An arginine on one helix of the target, the HTH-type transcriptional regulator ybzH from Gammaproteobacteria, stands out at this site: the starting minibinder surrounds it with both acidic and hydrophobic side chains. Every structure here comes from a model, and every effect on binding is a prediction drawn from those modelled interfaces, with nothing measured.

The target sequence is: MGENSLAHNGLADGGVGGDEPSKTGRGEAFIVGRMMVDQLKALASDTRLQIMTWLREPDTQFPPQAHGDPVGIGVCVSHIQHKAGLSPSTASTHLAILQRAELVCATRIGKWTYYRRNEPAIEALLDDIRRMV

The 66-residue binder starts as: KLDIDFEEFMNGFGEEFYEEFAEENGLDMSFDDFMDAMEDFYDEREAAGEEDDDEALKEFLESLLQ

Folding the sequences together gives this model.
């Protein structure tokens, strides 16, 4: 099959559309500032950026989970905690910061919480940054 | 000396957890203000090169209760 080492694509996609990225929920101008600032602040941490980076490849960056597909459901908080070398309360707080900024999604199954990237929100943030900076 | 159970942070750290936590401890801050303060606390420590320290977190939380 495919040669993964040759598929460095996506960079030339230069926004084929881009004319209609607007959200159609309102007649007024879309207000982006508060959400975007909160998200940028949440990403302004070496620890949180590292967590987001690991969550890009959850099935290869973390040990196997007893429950749940790490790609579909997410990575359990204890695996993130141990990989980051953090106390439980510190790890939980960093994930809560990311979750409040809507950069990760949490799924609770029993007493276990699983985290995965919020790809639609991350894509929207990148579009907003591209538009404003 | 406050009796803060940090393990409860692991089970549902969000607005519902915070509302109970704040009521039990007499914390007069909105959830958003609390999370902003927590974010600043960890970001300042990271920028200063401070290691992770639950005792420092406890002292910070106690400072919010005053």
């Amino acid at each position: 099959m495919g040669e993964n080492s040759l598929a460095h694509n996506g960079l030339a996609d230069g926004g084929v559309g881009g004319d209609e990225p607007s959200k159609t929920g309102r007649g007024e101008a879309f207000i982006v500032g508060r959400m975007m600032v909160d998200q940028l602040k949440a990403l302004a941490s070496d620890t949180r950026l590292q967590i987001m980076t690991w969550l890009r490849e959850p099935d290869t960056q973390f040990p196997p989970q007893a429950h749940g597909d790490p790609v579909g459901i997410g990575v359990c908080v204890s695996h993130i905690q141990h990989k980051a070398g953090l106390s439980p309360s510190t790890a939980s707080t960093h994930l809560a910061i990311l979750q409040r900024a809507e950069l990760v999604c949490a799924t609770r199954i029993g007493k276990w919480t699983y985290y995965r990237r919020n790809e639609p929100a991350i894509e929207a943030l990148l579009d907003d940054i591209r538009r404003m900076v | 000396k406050l009796d803060i159970d940090f393990e409860e942070f692991m089970n549902g750290f969000g607005e519902e957890f915070y509302e109970e936590f704040a009521e039990e401890n007499g914390l007069d801050m909105s959830f958003d203000d609390f999370m902003d303060a927590m974010e600043d606390f960890y970001d300042e420590r990271e920028a200063a090169g401070e290691e992770d320290d639950d005792e420092a977190l406890k002292e910070f939380l106690e400072s919010l209760l005053q």

That arginine is the target's R100, and its helix also presents P88, S89, T90, S92, T93, A96 and I97. The binder's third helix lies along this surface and reaches target residues K41 to R48, while its first helix approaches the target's R108 on a strand. Each step alters the incumbent, the best design so far. Swapped positions always belong to the binder, and the residues they touch belong to the target.

Step 1 swaps F to H at position 6 and F to L at position 31, where the rings rest on target S89 and R100 respectively. Predicted binding is far weaker. The variant finds no reliable placement on the target, so contacts cannot show which swap is responsible.

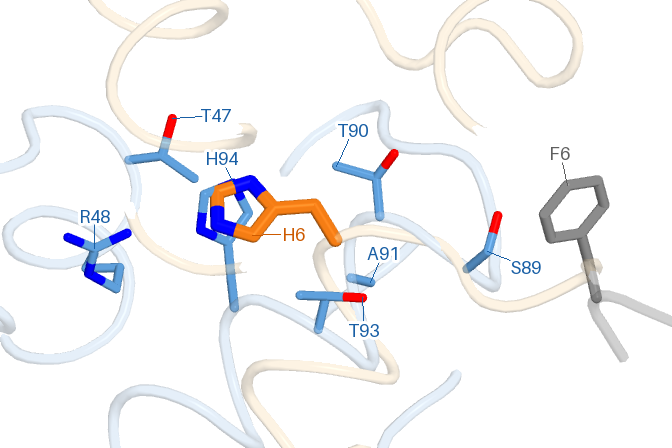
F to H at position 6 is overlaid on the earlier pose near target S89, with the old side chain gray, the new orange and target residues blue. These views use one predicted model apiece and draw its polar contacts as dashes; the text goes by what most predictions agree on, which may be fewer bonds.

Step 2 swaps F to D at position 13 and E to Q at position 39. F13, in a loop, touches target A96; E39 lies against K41 and I97 and forms salt bridges with R48 and R100. The pair is predicted to bind better and becomes the incumbent. D13 grazes R108, while Q39 keeps I97 and hydrogen-bonds to the K41 backbone. An amide can donate a hydrogen bond where a carboxylate cannot, which may help, though neither swap is tested alone.

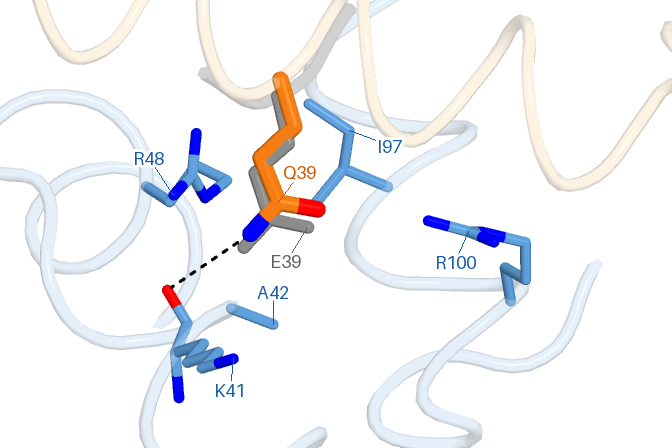
E to Q at position 39 is shown with target K41, R48, I97 and R100.

Step 3 swaps F to Y at position 9 and N to T at position 11. F9 brushes target A96, and the N11 backbone bonds to R108. Predicted binding is about the same, so the incumbent stays. Y9 has no lasting contact, while T11 hydrogen-bonds to R108 and T113, apparently for no net benefit.

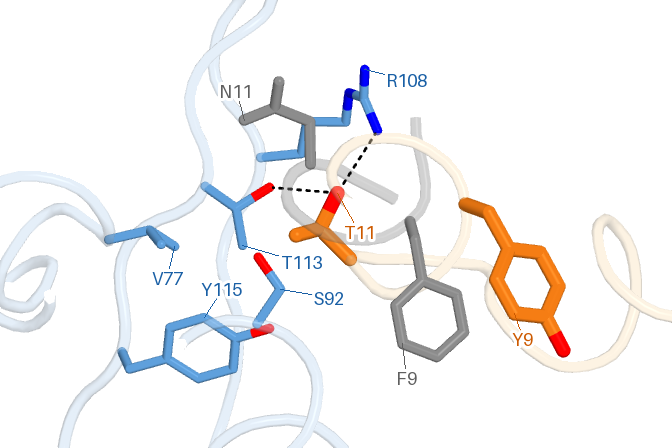
F to Y at position 9 and N to T at position 11 appear near target R108 and T113, with the old binder overlaid on the new pose.

Step 4 swaps M to V at position 35, where the methionine lies across target A96, I97 and R100. This variant is predicted to bind much worse. V35 keeps I97 and R100 but loses A96, suggesting that a short, branched side chain cannot span this patch. Valine also tends to suit helices less well.

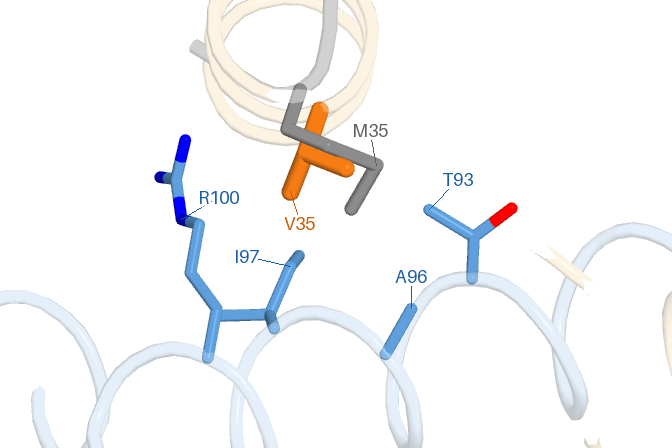
M to V at position 35 is shown with target A96, I97 and R100.

Step 5 swaps F to L at position 9, which only brushes target A96, and G to M at position 14, which has no steady partner. Predicted binding is stronger, and both swaps carry forward. L9 sits against S89 and bonds to S92 through its backbone, while M14 covers T93 and A96. Together they probably bury more of the target helix.

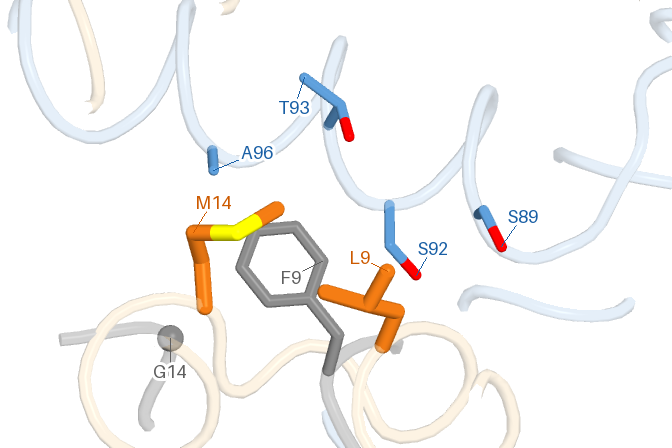
F to L at position 9 and G to M at position 14 are shown with target S89, S92, T93 and A96.

Step 6 swaps D to V at position 13, the loop residue grazing target R108. The result is far weaker predicted binding, with no dependable model of the complex. The starting design docks with phenylalanine here, so hydrophobicity alone is an unlikely cause; valine's branching may distort the loop while also removing a charge attracted to R108.

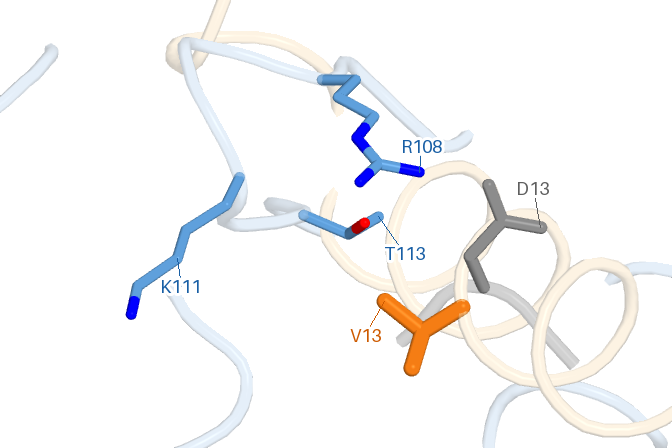
D to V at position 13 is overlaid on the earlier pose near target R108, K111 and T113.

Step 7 swaps D to W at position 32 and M to Y at position 35. D32 forms a salt bridge with target R100, beside the patch under M35. The design is predicted to bind far worse. Both rings touch R100 and Y35 bonds to the I97 backbone, but its A96 contact is gone, as are the salt bridges from binder positions 32 and 36. Bulky rings seem to replace those interactions poorly.

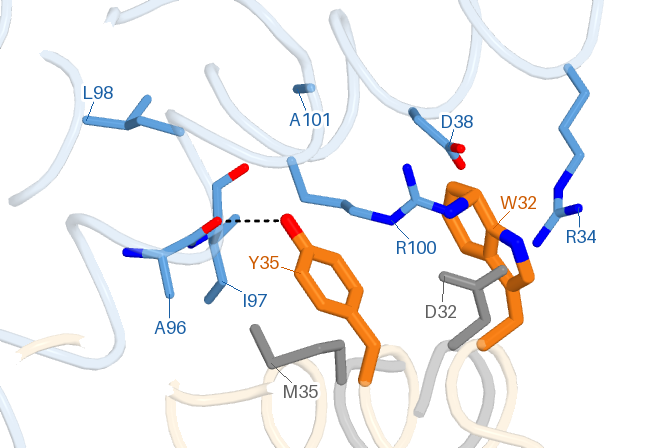
D to W at position 32 and M to Y at position 35 are shown with target A96, I97 and R100.

Step 8 swaps D to E at position 36 and E to T at position 46. D36 pairs with target R100, and E46 hydrogen-bonds to target S45, T47 and the backbone of D46 and T47. Predicted binding is much weaker. E36 hardly meets R100 despite keeping its charge, and T46 has no stable contact, so side-chain length may matter at either position.

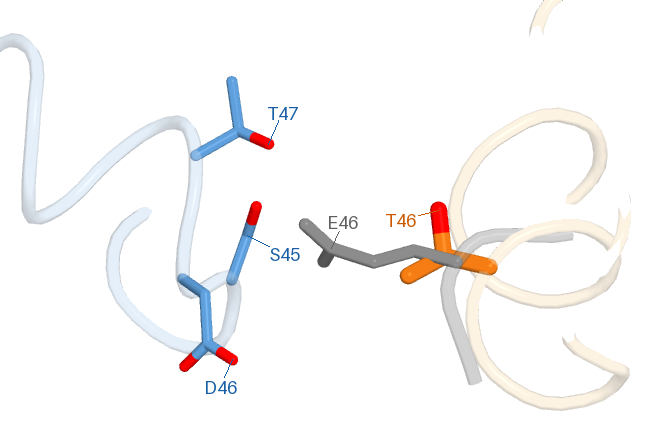
E to T at position 46 is shown with target S45, D46 and T47.

Step 9 swaps N to P at position 11, whose backbone now bonds to target T113. Predicted binding is essentially unchanged, and asparagine stays. P11 rests on V77 and S92 instead, perhaps an even trade of hydrogen bonding for packing.

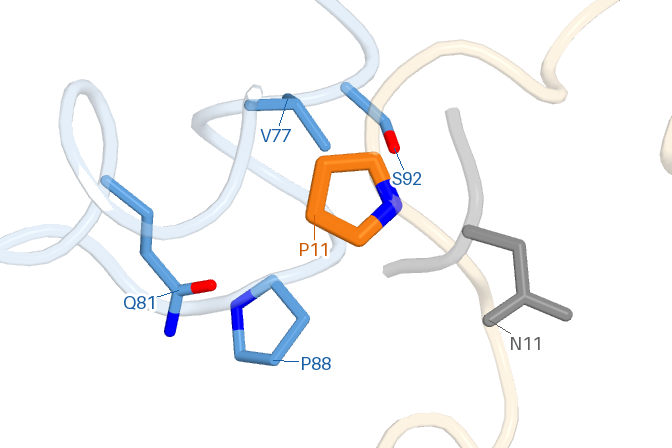
N to P at position 11 appears near target V77 and S92, with the old binder overlaid on the new pose.

Step 10 swaps M to V at position 14 and Y to N at position 42. M14 covers target T93 and A96; Y42 lies on T90 and T93 and bonds to T90. The variant is predicted to bind about as well and is not kept. V14 touches S92 and A96, while N42 bonds to T93 and meets H94. New hydrogen bonds elsewhere may help offset the smaller side chains.

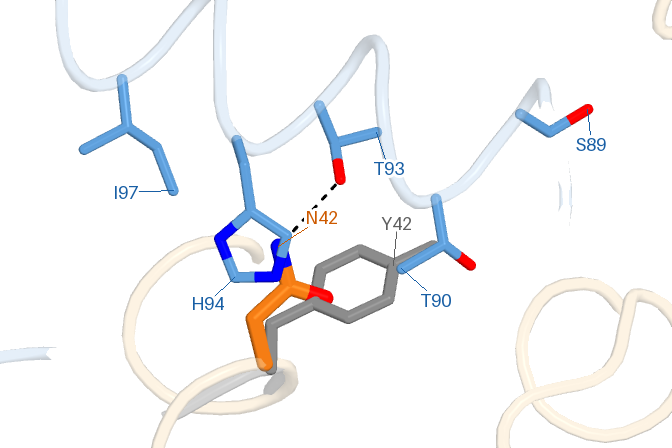
Y to N at position 42 is shown with target T90, T93 and H94.

Step 11 swaps D to Y at both positions 36 and 52. D36 pairs with target R100, and D52 reaches from a loop to hydrogen-bond with S87 and T90. Far weaker binding is predicted. Y36 bonds to target D38 but cannot form the salt bridge, and Y52 merely leans on S87 and T90. Losing polar contacts at both ends of the target helix is the likely cost.

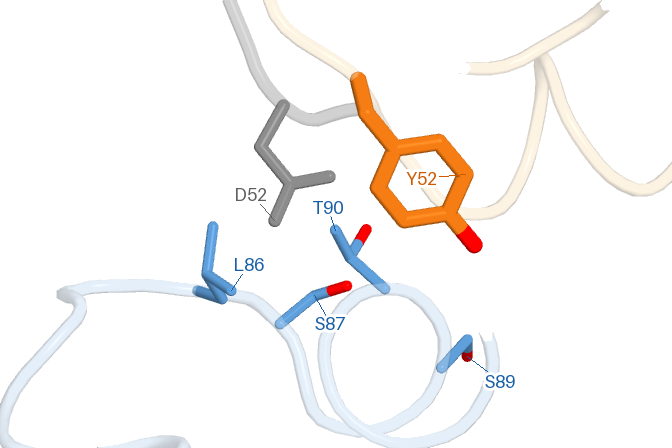
D to Y at position 52 is shown with target S87 and T90.

Step 12 swaps Y to Q at position 42 and D to L at position 52, both hydrogen-bond partners of target T90. Predicted binding holds level, and the incumbent remains. Q42 bonds to H94 and touches T93 and I97, while L52 bonds to S87 and T90 through its backbone, which may stand in for the lost carboxylate.

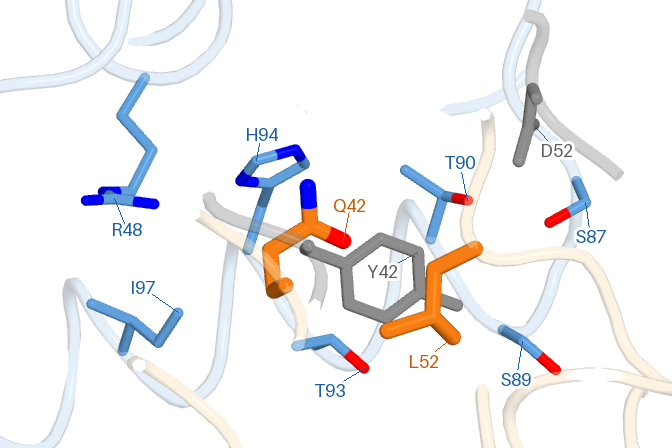
Y to Q at position 42 and D to L at position 52 are shown with target S87, T90 and H94.

Step 13 swaps F to G at position 6, which rests on target S89, and D to N at position 52, the partner of S87 and T90. This pair is predicted to bind worse. G6 only skims P88 and S89, and N52 loses the aspartate's hydrogen bonds. Either loss could matter, and glycine may also loosen the binder's first helix.

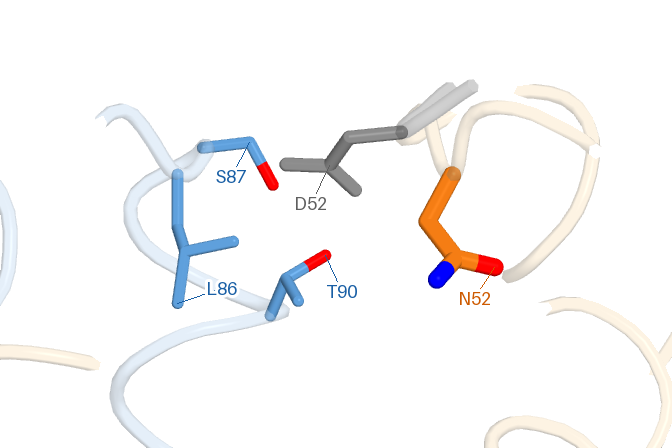
D to N at position 52 is shown with target L86, S87 and T90.

Step 14 swaps M to E at position 10, which lies against target P88. Predicted binding is stronger, making this the incumbent. E10 still touches P88, so its own contacts do not explain the gain. Nearby, binder E8 gains a salt bridge to R108, binder L9 settles on S92, and the binder's G12 backbone bonds to T113, suggesting that the whole segment seats better.

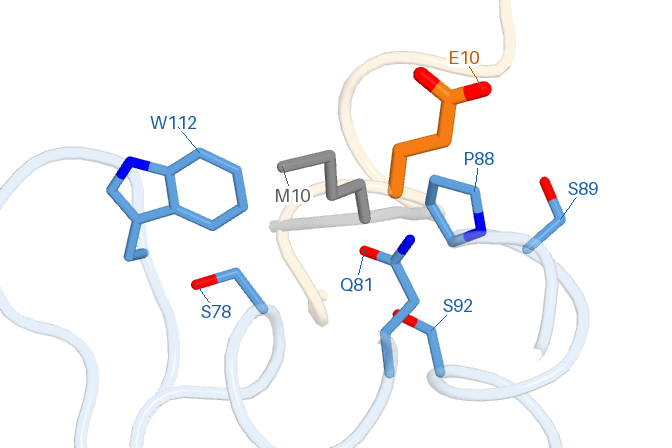
M to E at position 10 is shown with target Q81, P88 and S92.

Step 15 swaps E to F at position 10, on target P88, and M to R at position 35, on A96, I97 and R100. The variant is predicted to bind much worse. F10 adds S78, Q81 and W112, but R35 gives up A96 and I97 and places a positive charge beside R100. That repulsion may contribute, as may binder E8 losing its salt bridge.

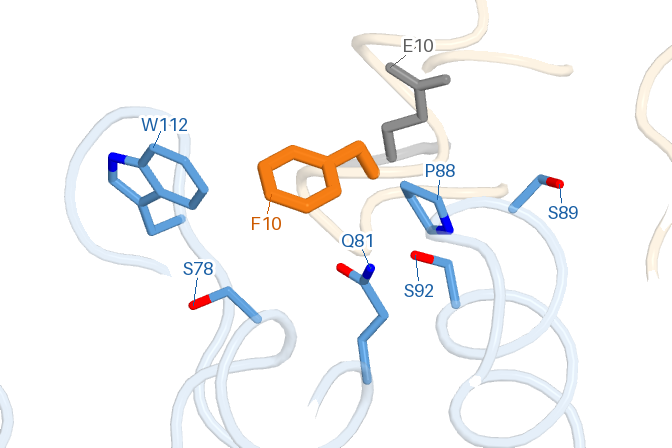
E to F at position 10 is shown with target S78, Q81, P88 and W112.

Step 16 swaps Q to Y at position 39 and D to L at position 52. Q39 contacts the target's K41 backbone and I97; D52 contacts L86, S87 and T90. Predicted binding is far weaker. Y39 keeps both partners, but L52 retains only a backbone bond to T90, binder Y42 leaves T90, and binder D43 loses R48. Since leucine is tolerated in step 12, its effect may depend on its neighbours, or the tyrosine may displace the helix.

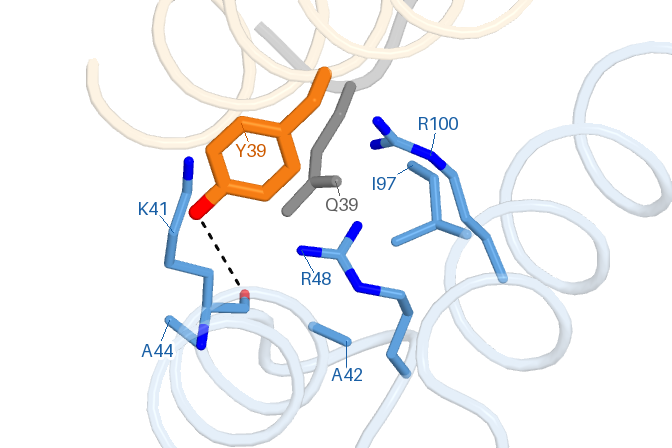
Q to Y at position 39 is shown with target K41, R48 and I97.

Step 17 swaps E to R at position 46, where the glutamate bonds to target S45 and T47 but sits near the like-charged target D46. This design is predicted to bind far worse. R46 forms a salt bridge with that aspartate and loses the hydrogen bonds, which appear to be worth more than the charge pairing.

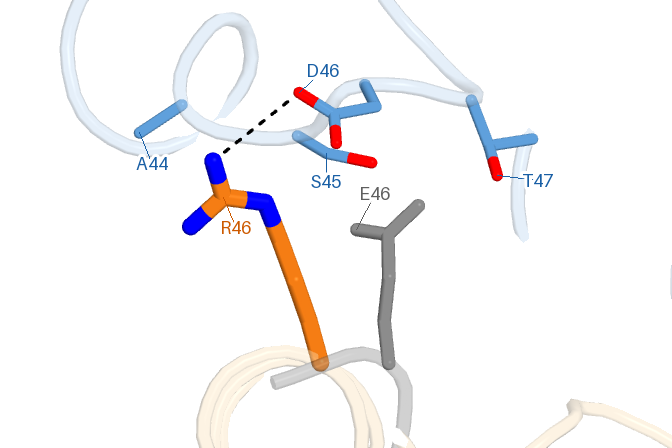
E to R at position 46 is shown with target S45, D46 and T47.

The best design comes from step 14, carries L9, E10, D13, M14 and Q39, and is predicted to bind far better than the start: KLDIDFEELENGDMEEFYEEFAEENGLDMSFDDFMDAMQDFYDEREAAGEEDDDEALKEFLESLLQ

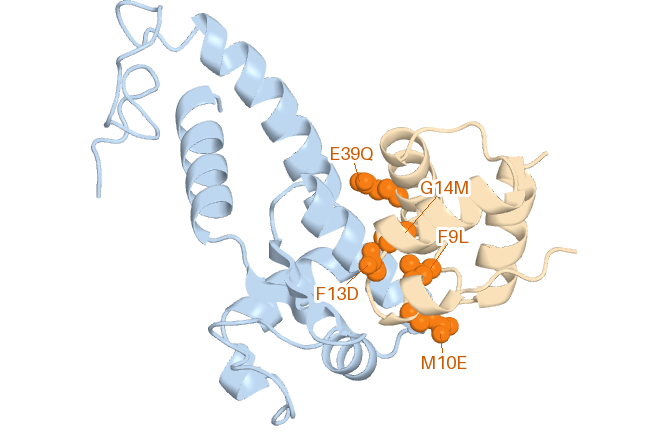
The final complex shows the target in pale blue and the binder in pale orange, with side chains that differ from the start as orange spheres.

The predictions favor a hydrophobic centre flanked by well-placed polar groups. Binder M35, supported by M14 and M38, covers target T93, A96 and I97. Position 35 appears to need a long, flexible, uncharged side chain. Binder D32 and D36 pair with target R100, binder D43 with target R48, and binder E8 and D13 with target R108. Glutamate is favored at position 46, for bonding to target S45 and T47, and at position 10. Binder L9 and Q39 suit the target's S89 to S92 stretch and K41 backbone respectively, though each arrives with another swap.

Binder positions 11, 14 and 42 tolerate some variation, while aspartate remains the safest choice at 52 for target S87 and T90. The predictions argue directly against valine at 13 or 35 and arginine at 46. Less directly, they argue against crowding target R100 with new aromatic rings or positive charge.